# Shaping a minibinder for an IS110 transposase

The target is a bacterial IS110 family transposase, or possibly one domain of it. The site spans helices, loops and a short strand, mixing hydrophobic side chains with basic ones.

Target sequence: MNGIGIDVSKRQLDVGTTDGQTLQVSNSRSGFAELDLWLQGHPAVQIVLEATGGYEQPVLDFLHNAGHPVVRANALRARRLAQGMGQIAKTDRLDAYALAQMAALVKLPSYQPLEPWQRKMREFVRARRQ

The starting binder, 88 residues in three helices: MSEEEEEEELEEFAMWIMIVEQILENFKDHLSLEDLEKLAKILEDIIKKLENSKDDSKDKKILLKDAKEVLKEVQEVEEEKRKEEEKQ

Here is the predicted structure of the unmutated complex.
């Protein structure tokens, strides 16, 4: 089973597969188009990415609208780092390869964007609080 | 096994323990019993390899403790899911 992981930053997407292939593209519409073309040659059962303060939202929507099975995971908790495991793994977060392994391991719930009416309600609630 | 190969193995074990913990934290309510057994087996295999290792390093001790703790969490989720299915 092949999985794909995406490590999202403000300016870049770092993509990895379970068999160790990689791609780096810009976190922009031109980068998304490059990613979509690449994915056509690298079929996967799931694509997993971590939430990164909202920088992940455009690529999430793009991949979903393009018909890719994308999953959003919350960021890694500090508990593992306090126990020293992050130092052994030489990271404070899962990289694209680790996210790809997660994507291949078990079936995860796919990302579902908010419907337009749900987005309107959220906007209304936020405006009322001001 | 070289010292570098042992270090890489411990890094790999740490990564897998983190993957299982991340799956539980984010998605435990969506996992089937079959999925949970798969996660448990990964941790059980890691624990067995660590216990059979002659390496007595601090890192091995950390990983063994963490792997056992996460395995206990997987088993608790399994038990809860089995009880729910028995009520149906």
């Amino acid at each position: 089973m092949n999985g794909i992981g995406i490590d999202v930053s403000k300016r870049q997407l770092d993509v990895g597969t379970t068999d160790g292939q990689t791609l780096q593209v810009s976190n922009s519409r031109s980068g998304f188009a490059e990613l979509d073309l690449w994915l056509q040659g690298h079929p996967a059962v799931q694509i997993v990415l971590e939430a990164t303060g909202g920088y992940e939202q455009p690529v999430l929507d793009f991949l979903h609208n393009a018909g890719h099975p994308v999953v959003r995971a919350n960021a890694l908790r500090a508990r593992r780092l306090a126990q020293g495991m992050g130092q052994i793994a030489k990271t404070d977060r899962l990289d694209a390869y680790a996210l790809a392994q997660m994507a291949a391991l078990v079936k995860l719930p796919s990302y579902q964007p908010l419907e337009p009416w749900q987005r309107k309600m959220r906007e209304f609630v936020r405006a009322r609080r001001q | 096994m070289s010292e570098e190969e042992e270090e890489e193995e411990l890094e790999e074990f740490a990564m897998w323990i983190m993957i299982v913990e991340q799956i539980l934290e984010n998605f435990k309510d969506h996992l089937s019993l079959e999925d949970l057994e798969k996660l448990a087996k990964i941790l059980e295999d890691i624990i067995k390899k660590l216990e059979n290792s002659k390496d007595d390093s601090k890192d091995k001790k950390i990983l063994l403790k963490d792997a056992k703790e996460v395995l206990k969490e997987v088993q608790e989720v399994e038990e809860e899911k089995r009880k729910e299915e028995e009520k149906q």

All structures and outcomes here come from computation, and none from experiment. Mutations always refer to binder residues, and each variant is compared with the parent, the best design so far.

## The helical face and its rim

Q: Imagine mutating Trp16 to Glu and Asp35 to Met, where the originals touch target Gln101 and Val106. How would affinity compare?

A: Predicted affinity is far lower, and no reliable binding arrangement emerges. Replacing a large aromatic with a charge may be responsible, but neither mutation is tested alone.

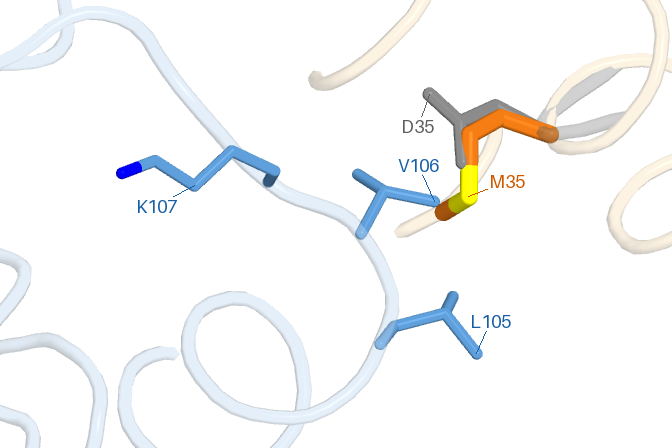
Asp35 to Met, overlaid on the parent's pose, with the old side chain gray, the new one orange and target Leu105, Val106 and Lys107 blue. Only one of the repeated predictions is pictured each time, with dashes for its possible hydrogen bonds; the text goes by what most predictions agree on, which may be fewer bonds.

Q: Is binding preserved after Gln22 to Phe and Ile62 to Phe? Gln22 hydrogen-bonds to target Glu50 and the Asn74 backbone, while Ile62 meets target Ile88.

A: Predicted binding is reduced. Both rings touch more of the target, but position 22 loses its hydrogen bonds. Rigid bulk may fit poorly at either position.

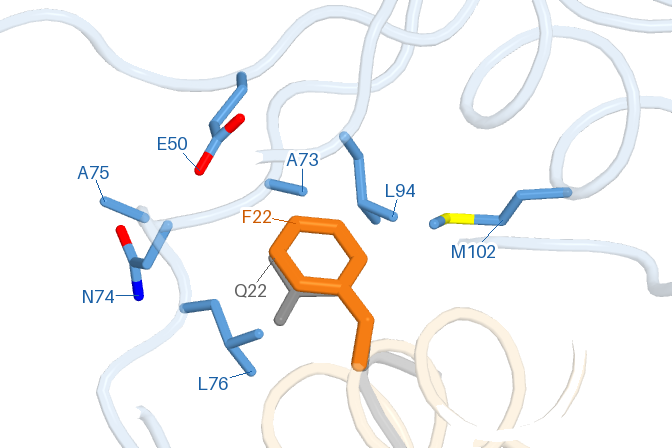
Gln22 to Phe, with target residues including Glu50, Asn74 and Leu94.

Q: What happens with Glu3 to Lys, at a position lacking steady target contact?

A: Predicted binding hardly moves. Lys3 also finds no partner, and binder Glu11 loses its salt bridge to target Lys90 without apparent cost.

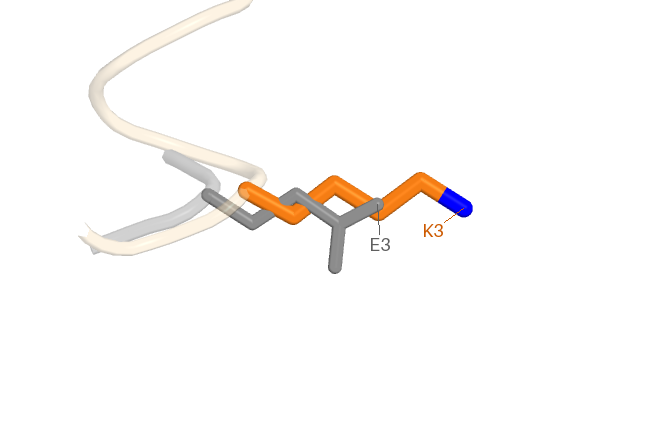
Glu3 to Lys, with no target residue near enough to draw.

Q: Asp59 rests against target Ile88. Is binding gained or reduced with Asp59 to Ser?

A: Neither, in the prediction. Serine keeps the contact, suggesting that it needs no charge.

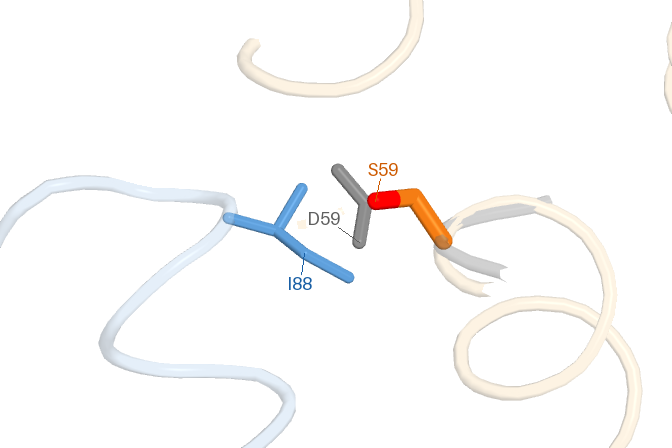
Asp59 to Ser beside target Ile88.

Q: Glu11 forms a salt bridge with target Lys90. Is Glu11 to Arg deleterious?

A: No, it is predicted to be advantageous, and this variant becomes the parent. Arg11 lies against target Ala89 and Lys90, and binder Met18 reaches target Arg93. Added packing may help, but the contacts explain the gain poorly: like charges now sit together, and binder Glu7 also loses its bridge to Lys90.

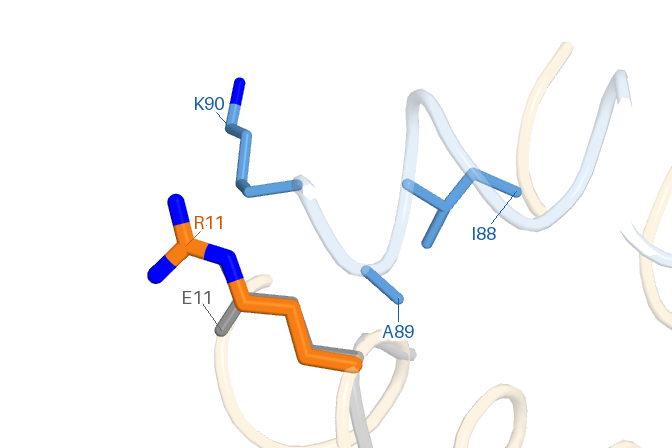
Glu11 to Arg beside target Ile88, Ala89 and Lys90.

Q: How does Arg11 to Lys affect recognition, given arginine's contacts with target Ala89 and Lys90?

A: Modelled recognition is essentially the same. Lysine touches only Lys90, so either long, basic side chain seems adequate.

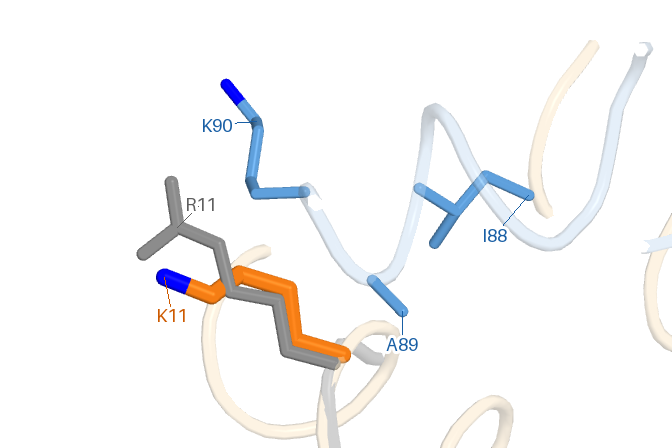
Arg11 to Lys beside target Ile88, Ala89 and Lys90.

## Around target Met102, Leu105 and Val106

Q: Ile23 nestles against target Met102 and Val106. How would affinity compare after Ile23 to Trp?

A: Expected affinity is far lower, and the binder cannot be placed confidently. The indole is probably too large for a space that suits isoleucine.

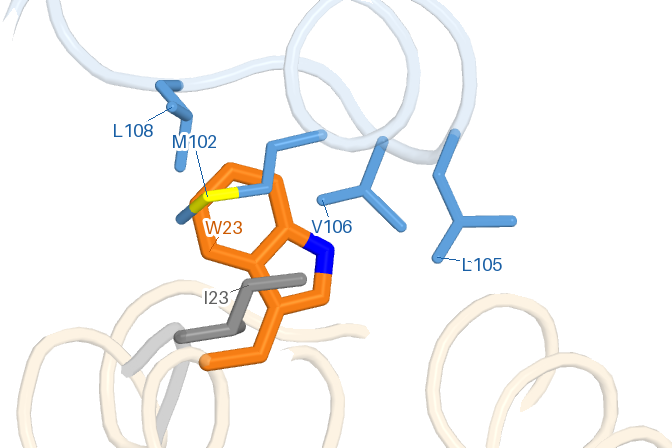
Ile23 to Trp among target Met102, Leu105, Val106 and Leu108.

Q: Leu39 touches target Leu105. Is binding preserved, improved or reduced following Leu39 to Ala?

A: Predicted binding is preserved. Binder positions 38 and 39 both let go of Leu105. New contacts may compensate, including a hydrogen bond from binder Asp35 to the target's Lys107 backbone.

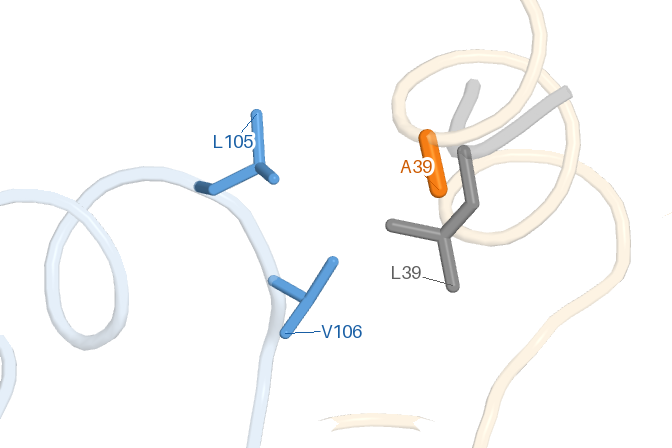
Leu39 to Ala near target Leu105 and Val106.

Q: What happens with Lys38 to Met and Asp59 to Val? Lys38 hydrogen-bonds to the target's Leu105 backbone, and Asp59 touches target Ile88.

A: Computed binding gets much weaker, with no dependable complex. Earlier variants shed that hydrogen bond or Asp59's charge harmlessly, so the incoming hydrophobic side chains may be at fault, separately or together.

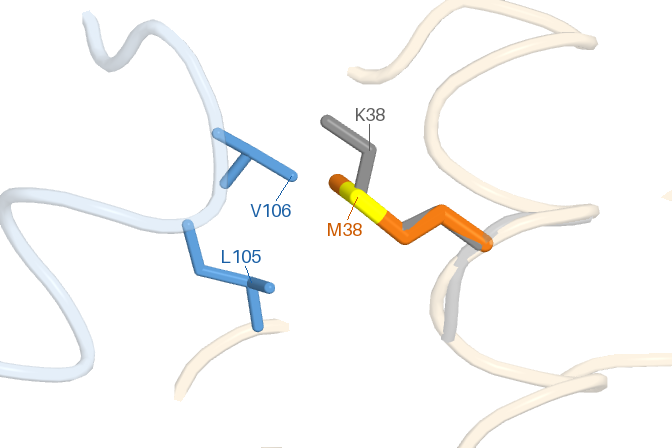
Lys38 to Met, overlaid on the parent's pose, near target Leu105 and Val106.

## The first helix and its neighbours

Q: Is binding gained or reduced with Ala14 to Trp and Met18 to Glu? Ala14 grazes target Met85, Ile88 and Ala89; Met18 meets target Met85, Arg93 and Leu94.

A: Neither, by prediction. Both new residues reach target Leu81, with Trp14 also on target Ala89 and Glu18 on target Ala78. This region seems able to trade one set of contacts for another.

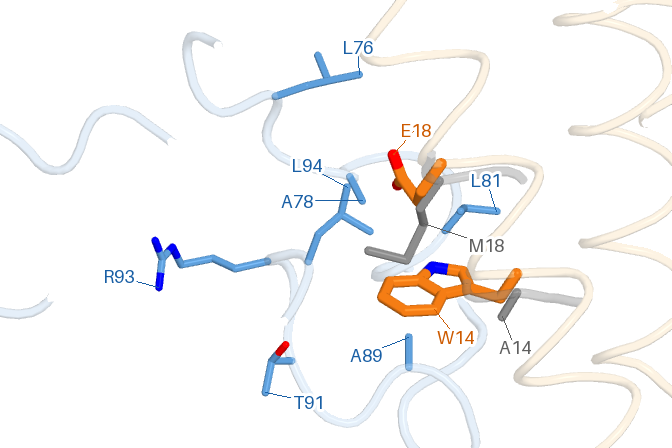
Ala14 to Trp and Met18 to Glu, with target residues including Ala78, Leu81 and Ala89.

Q: Are Asn26 to Tyr and Ile42 to Tyr deleterious together? Asn26 touches target Ala73 and hydrogen-bonds to the Asn74 backbone; Ile42 meets target Leu105.

A: Yes, severely so in the prediction. Tyr26 still touches Asn74 and Tyr42 keeps Leu105, but the backbone hydrogen bond disappears, as does binder Gln22's bond to target Glu50. Asparagine's short amide may matter, though bulk at 42 could also hurt.

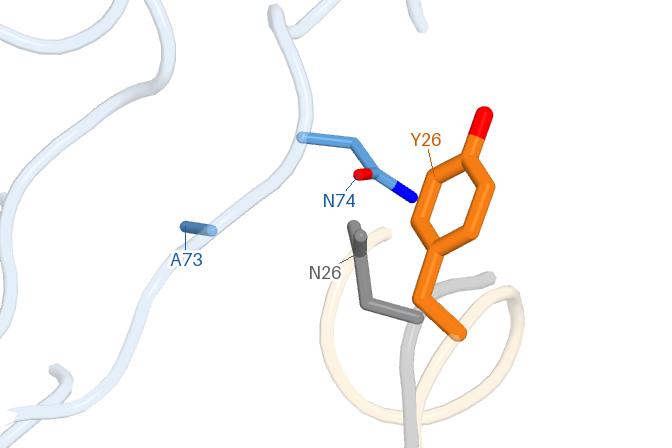
Asn26 to Tyr beside target Ala73 and Asn74.

Q: How do Gln22 to Thr and Asp66 to Glu affect recognition? Gln22 bonds to target Glu50 and Asn74 and touches Leu94 and Met102; Asp66 meets target Met85.

A: Predicted recognition improves, and this variant becomes the parent. Thr22 keeps the hydrophobic contacts without the hydrogen bonds, Glu66 stays on Met85, and binder Glu25 gains target Leu76. Threonine may fit more easily, or glutamate may stabilise the third helix; their effects are not separated.

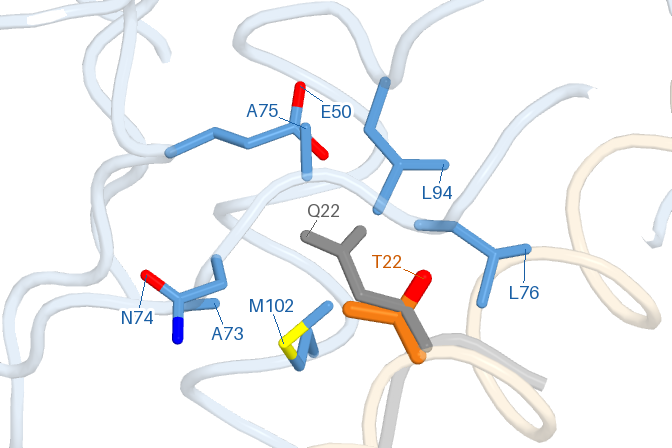
Gln22 to Thr, with target residues including Glu50, Leu94 and Met102.

Q: Ile42 touches target Leu105, while binder Glu85 has no steady partner. How would affinity compare after Ile42 to Val and Glu85 to Asp?

A: Predicted affinity is comparable. Valine still reaches Leu105, so a smaller branched side chain appears sufficient.

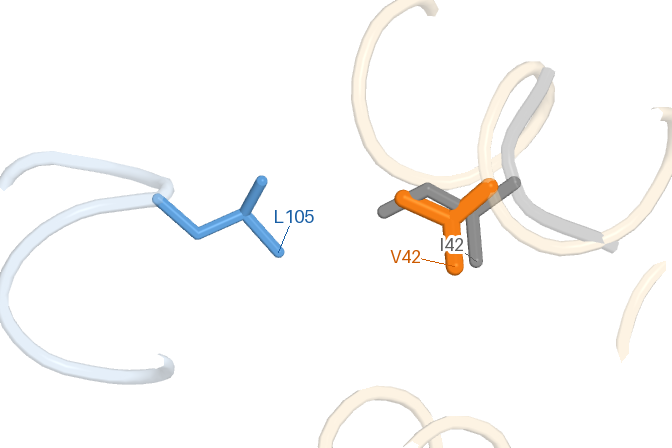
Ile42 to Val beside target Leu105.

Q: Arg11 still contacts target Ala89 and Lys90. Is binding preserved following Arg11 to Lys in this parent?

A: It is predicted to be preserved. Lysine shifts to target Ile88, suggesting that its exact partner matters little.

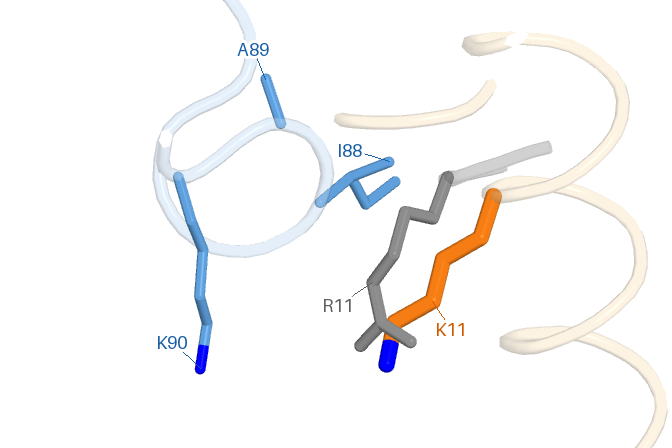
Arg11 to Lys near target Ile88, Ala89 and Lys90.

Q: What happens with Glu21 to Lys and His30 to Asn, where the originals touch target Leu76 and Pro109?

A: Computed binding is roughly unchanged. Both contacts persist, and Lys21 adds a hydrogen bond to the target's Arg80 backbone. The Leu76 contact probably uses the carbon stem that glutamate and lysine share.

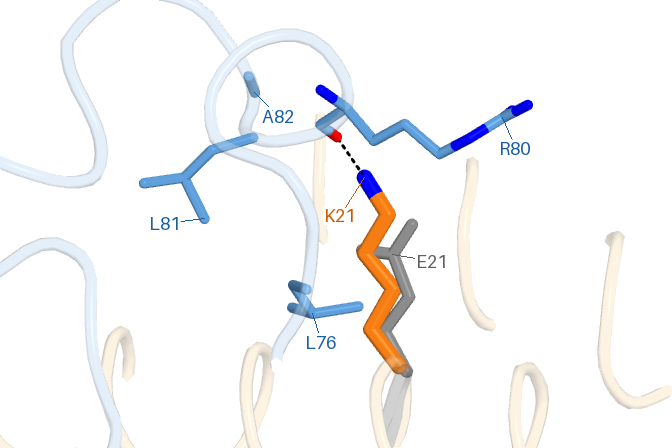
Glu21 to Lys near target Leu76, Arg80, Leu81 and Ala82.

Q: Is binding gained or reduced with His30 to Asn alone, at the contact with target Pro109?

A: Neither, as modelled. Asparagine still meets the proline, so the histidine ring seems dispensable.

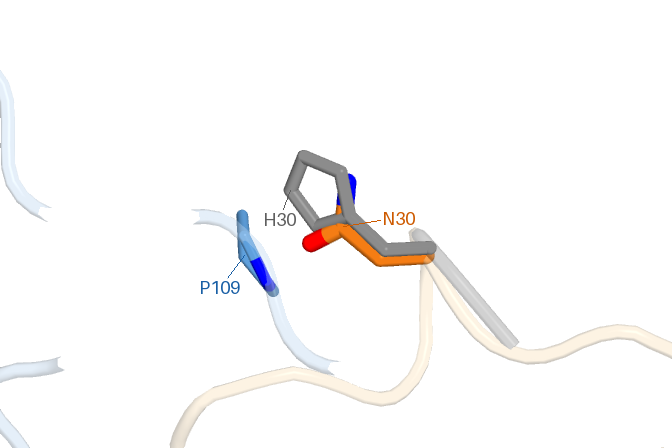
His30 to Asn beside target Pro109.

Q: Thr22 sits against target Leu94 and Met102. Is Thr22 to Met deleterious?

A: No, it is predicted to be neutral. Methionine additionally reaches target Glu50, Ala73, Ala75 and Leu76 without benefit. Its flexibility may let it settle where a phenylalanine ring would struggle.

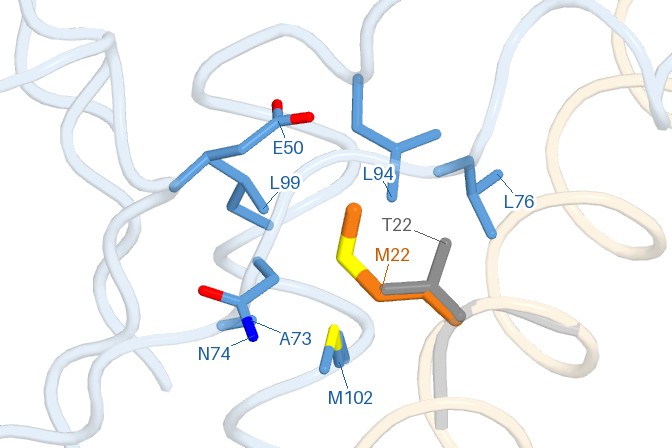
Thr22 to Met, with target residues including Leu76, Leu94 and Met102.

## The binder's loop and second helix

Q: Leu31 brushes target Val106, and Leu39 touches target Leu105. How do Leu31 to Met and Leu39 to Met affect recognition?

A: Predicted recognition looks much the same. Both methionines lie against Val106, suggesting that this edge accepts various aliphatic shapes.

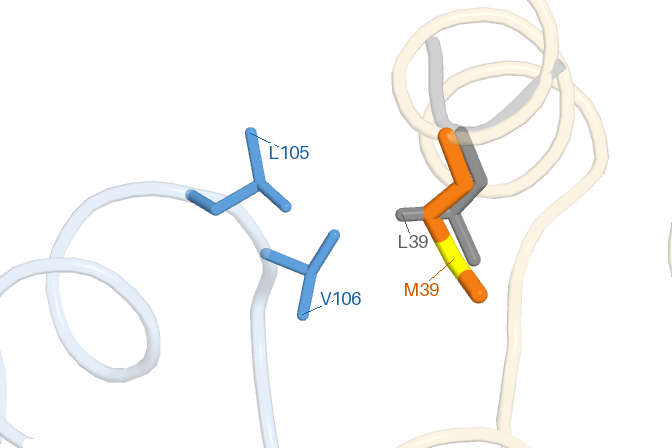
Leu39 to Met near target Leu105 and Val106.

Q: Asp35 rests on target Val106. How would affinity compare with only Asp35 to Glu?

A: Expected affinity is comparable. Glutamate keeps that contact and hydrogen-bonds to the target's Lys107 backbone, perhaps merely replacing a bond to water.

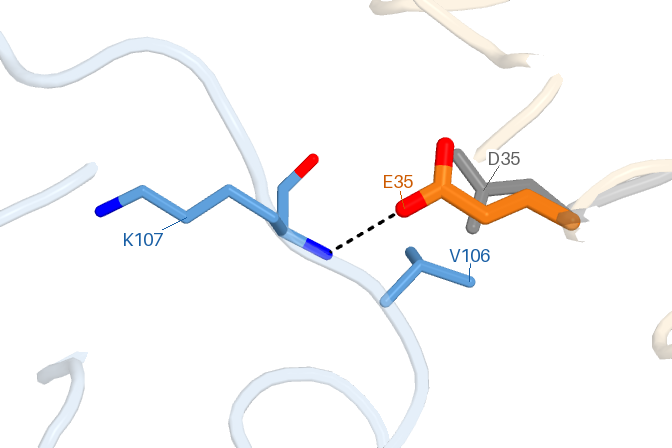
Asp35 to Glu beside target Val106 and Lys107.

## The whole interface

The best design carries Glu11 to Arg, Gln22 to Thr and Asp66 to Glu. It is predicted to bind better than the start, with a confidently modelled interface.

Its sequence: MSEEEEEEELREFAMWIMIVETILENFKDHLSLEDLEKLAKILEDIIKKLENSKDDSKDKKILLKEAKEVLKEVQEVEEEKRKEEEKQ

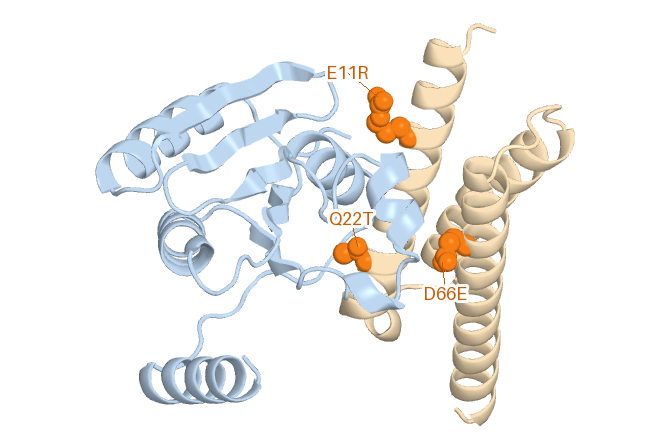
The final complex, with the target pale blue, the binder pale orange and side chains that differ from the start as orange spheres.

The predictions favor a first helix that lays hydrophobic side chains along the target. Binder Met15, Ile19 and Ile23 cover target Tyr97, Ala98, Met102 and Val106, while binder Phe27 meets target Val71, Ala73, Leu108 and Pro109. Of these binder positions only 23 is tested, and it prefers isoleucine to tryptophan.

They also favor arginine or lysine at binder position 11, despite the nearby target lysine, and threonine or methionine at 22 together with glutamate at 66. Binder positions 30, 39 and 42 tolerate smaller side chains, and extra contacts alone promise no gain.

Above all, avoid a bulky ring at 23. Evidence from paired mutations also cautions against aromatics at 22 and 62 or at 26 and 42, against glutamate at 16 with methionine at 35, and against hydrophobic replacements at 38 and 59. Keeping binder Trp16, Asn26 and Lys38 is the cautious reading of these predictions.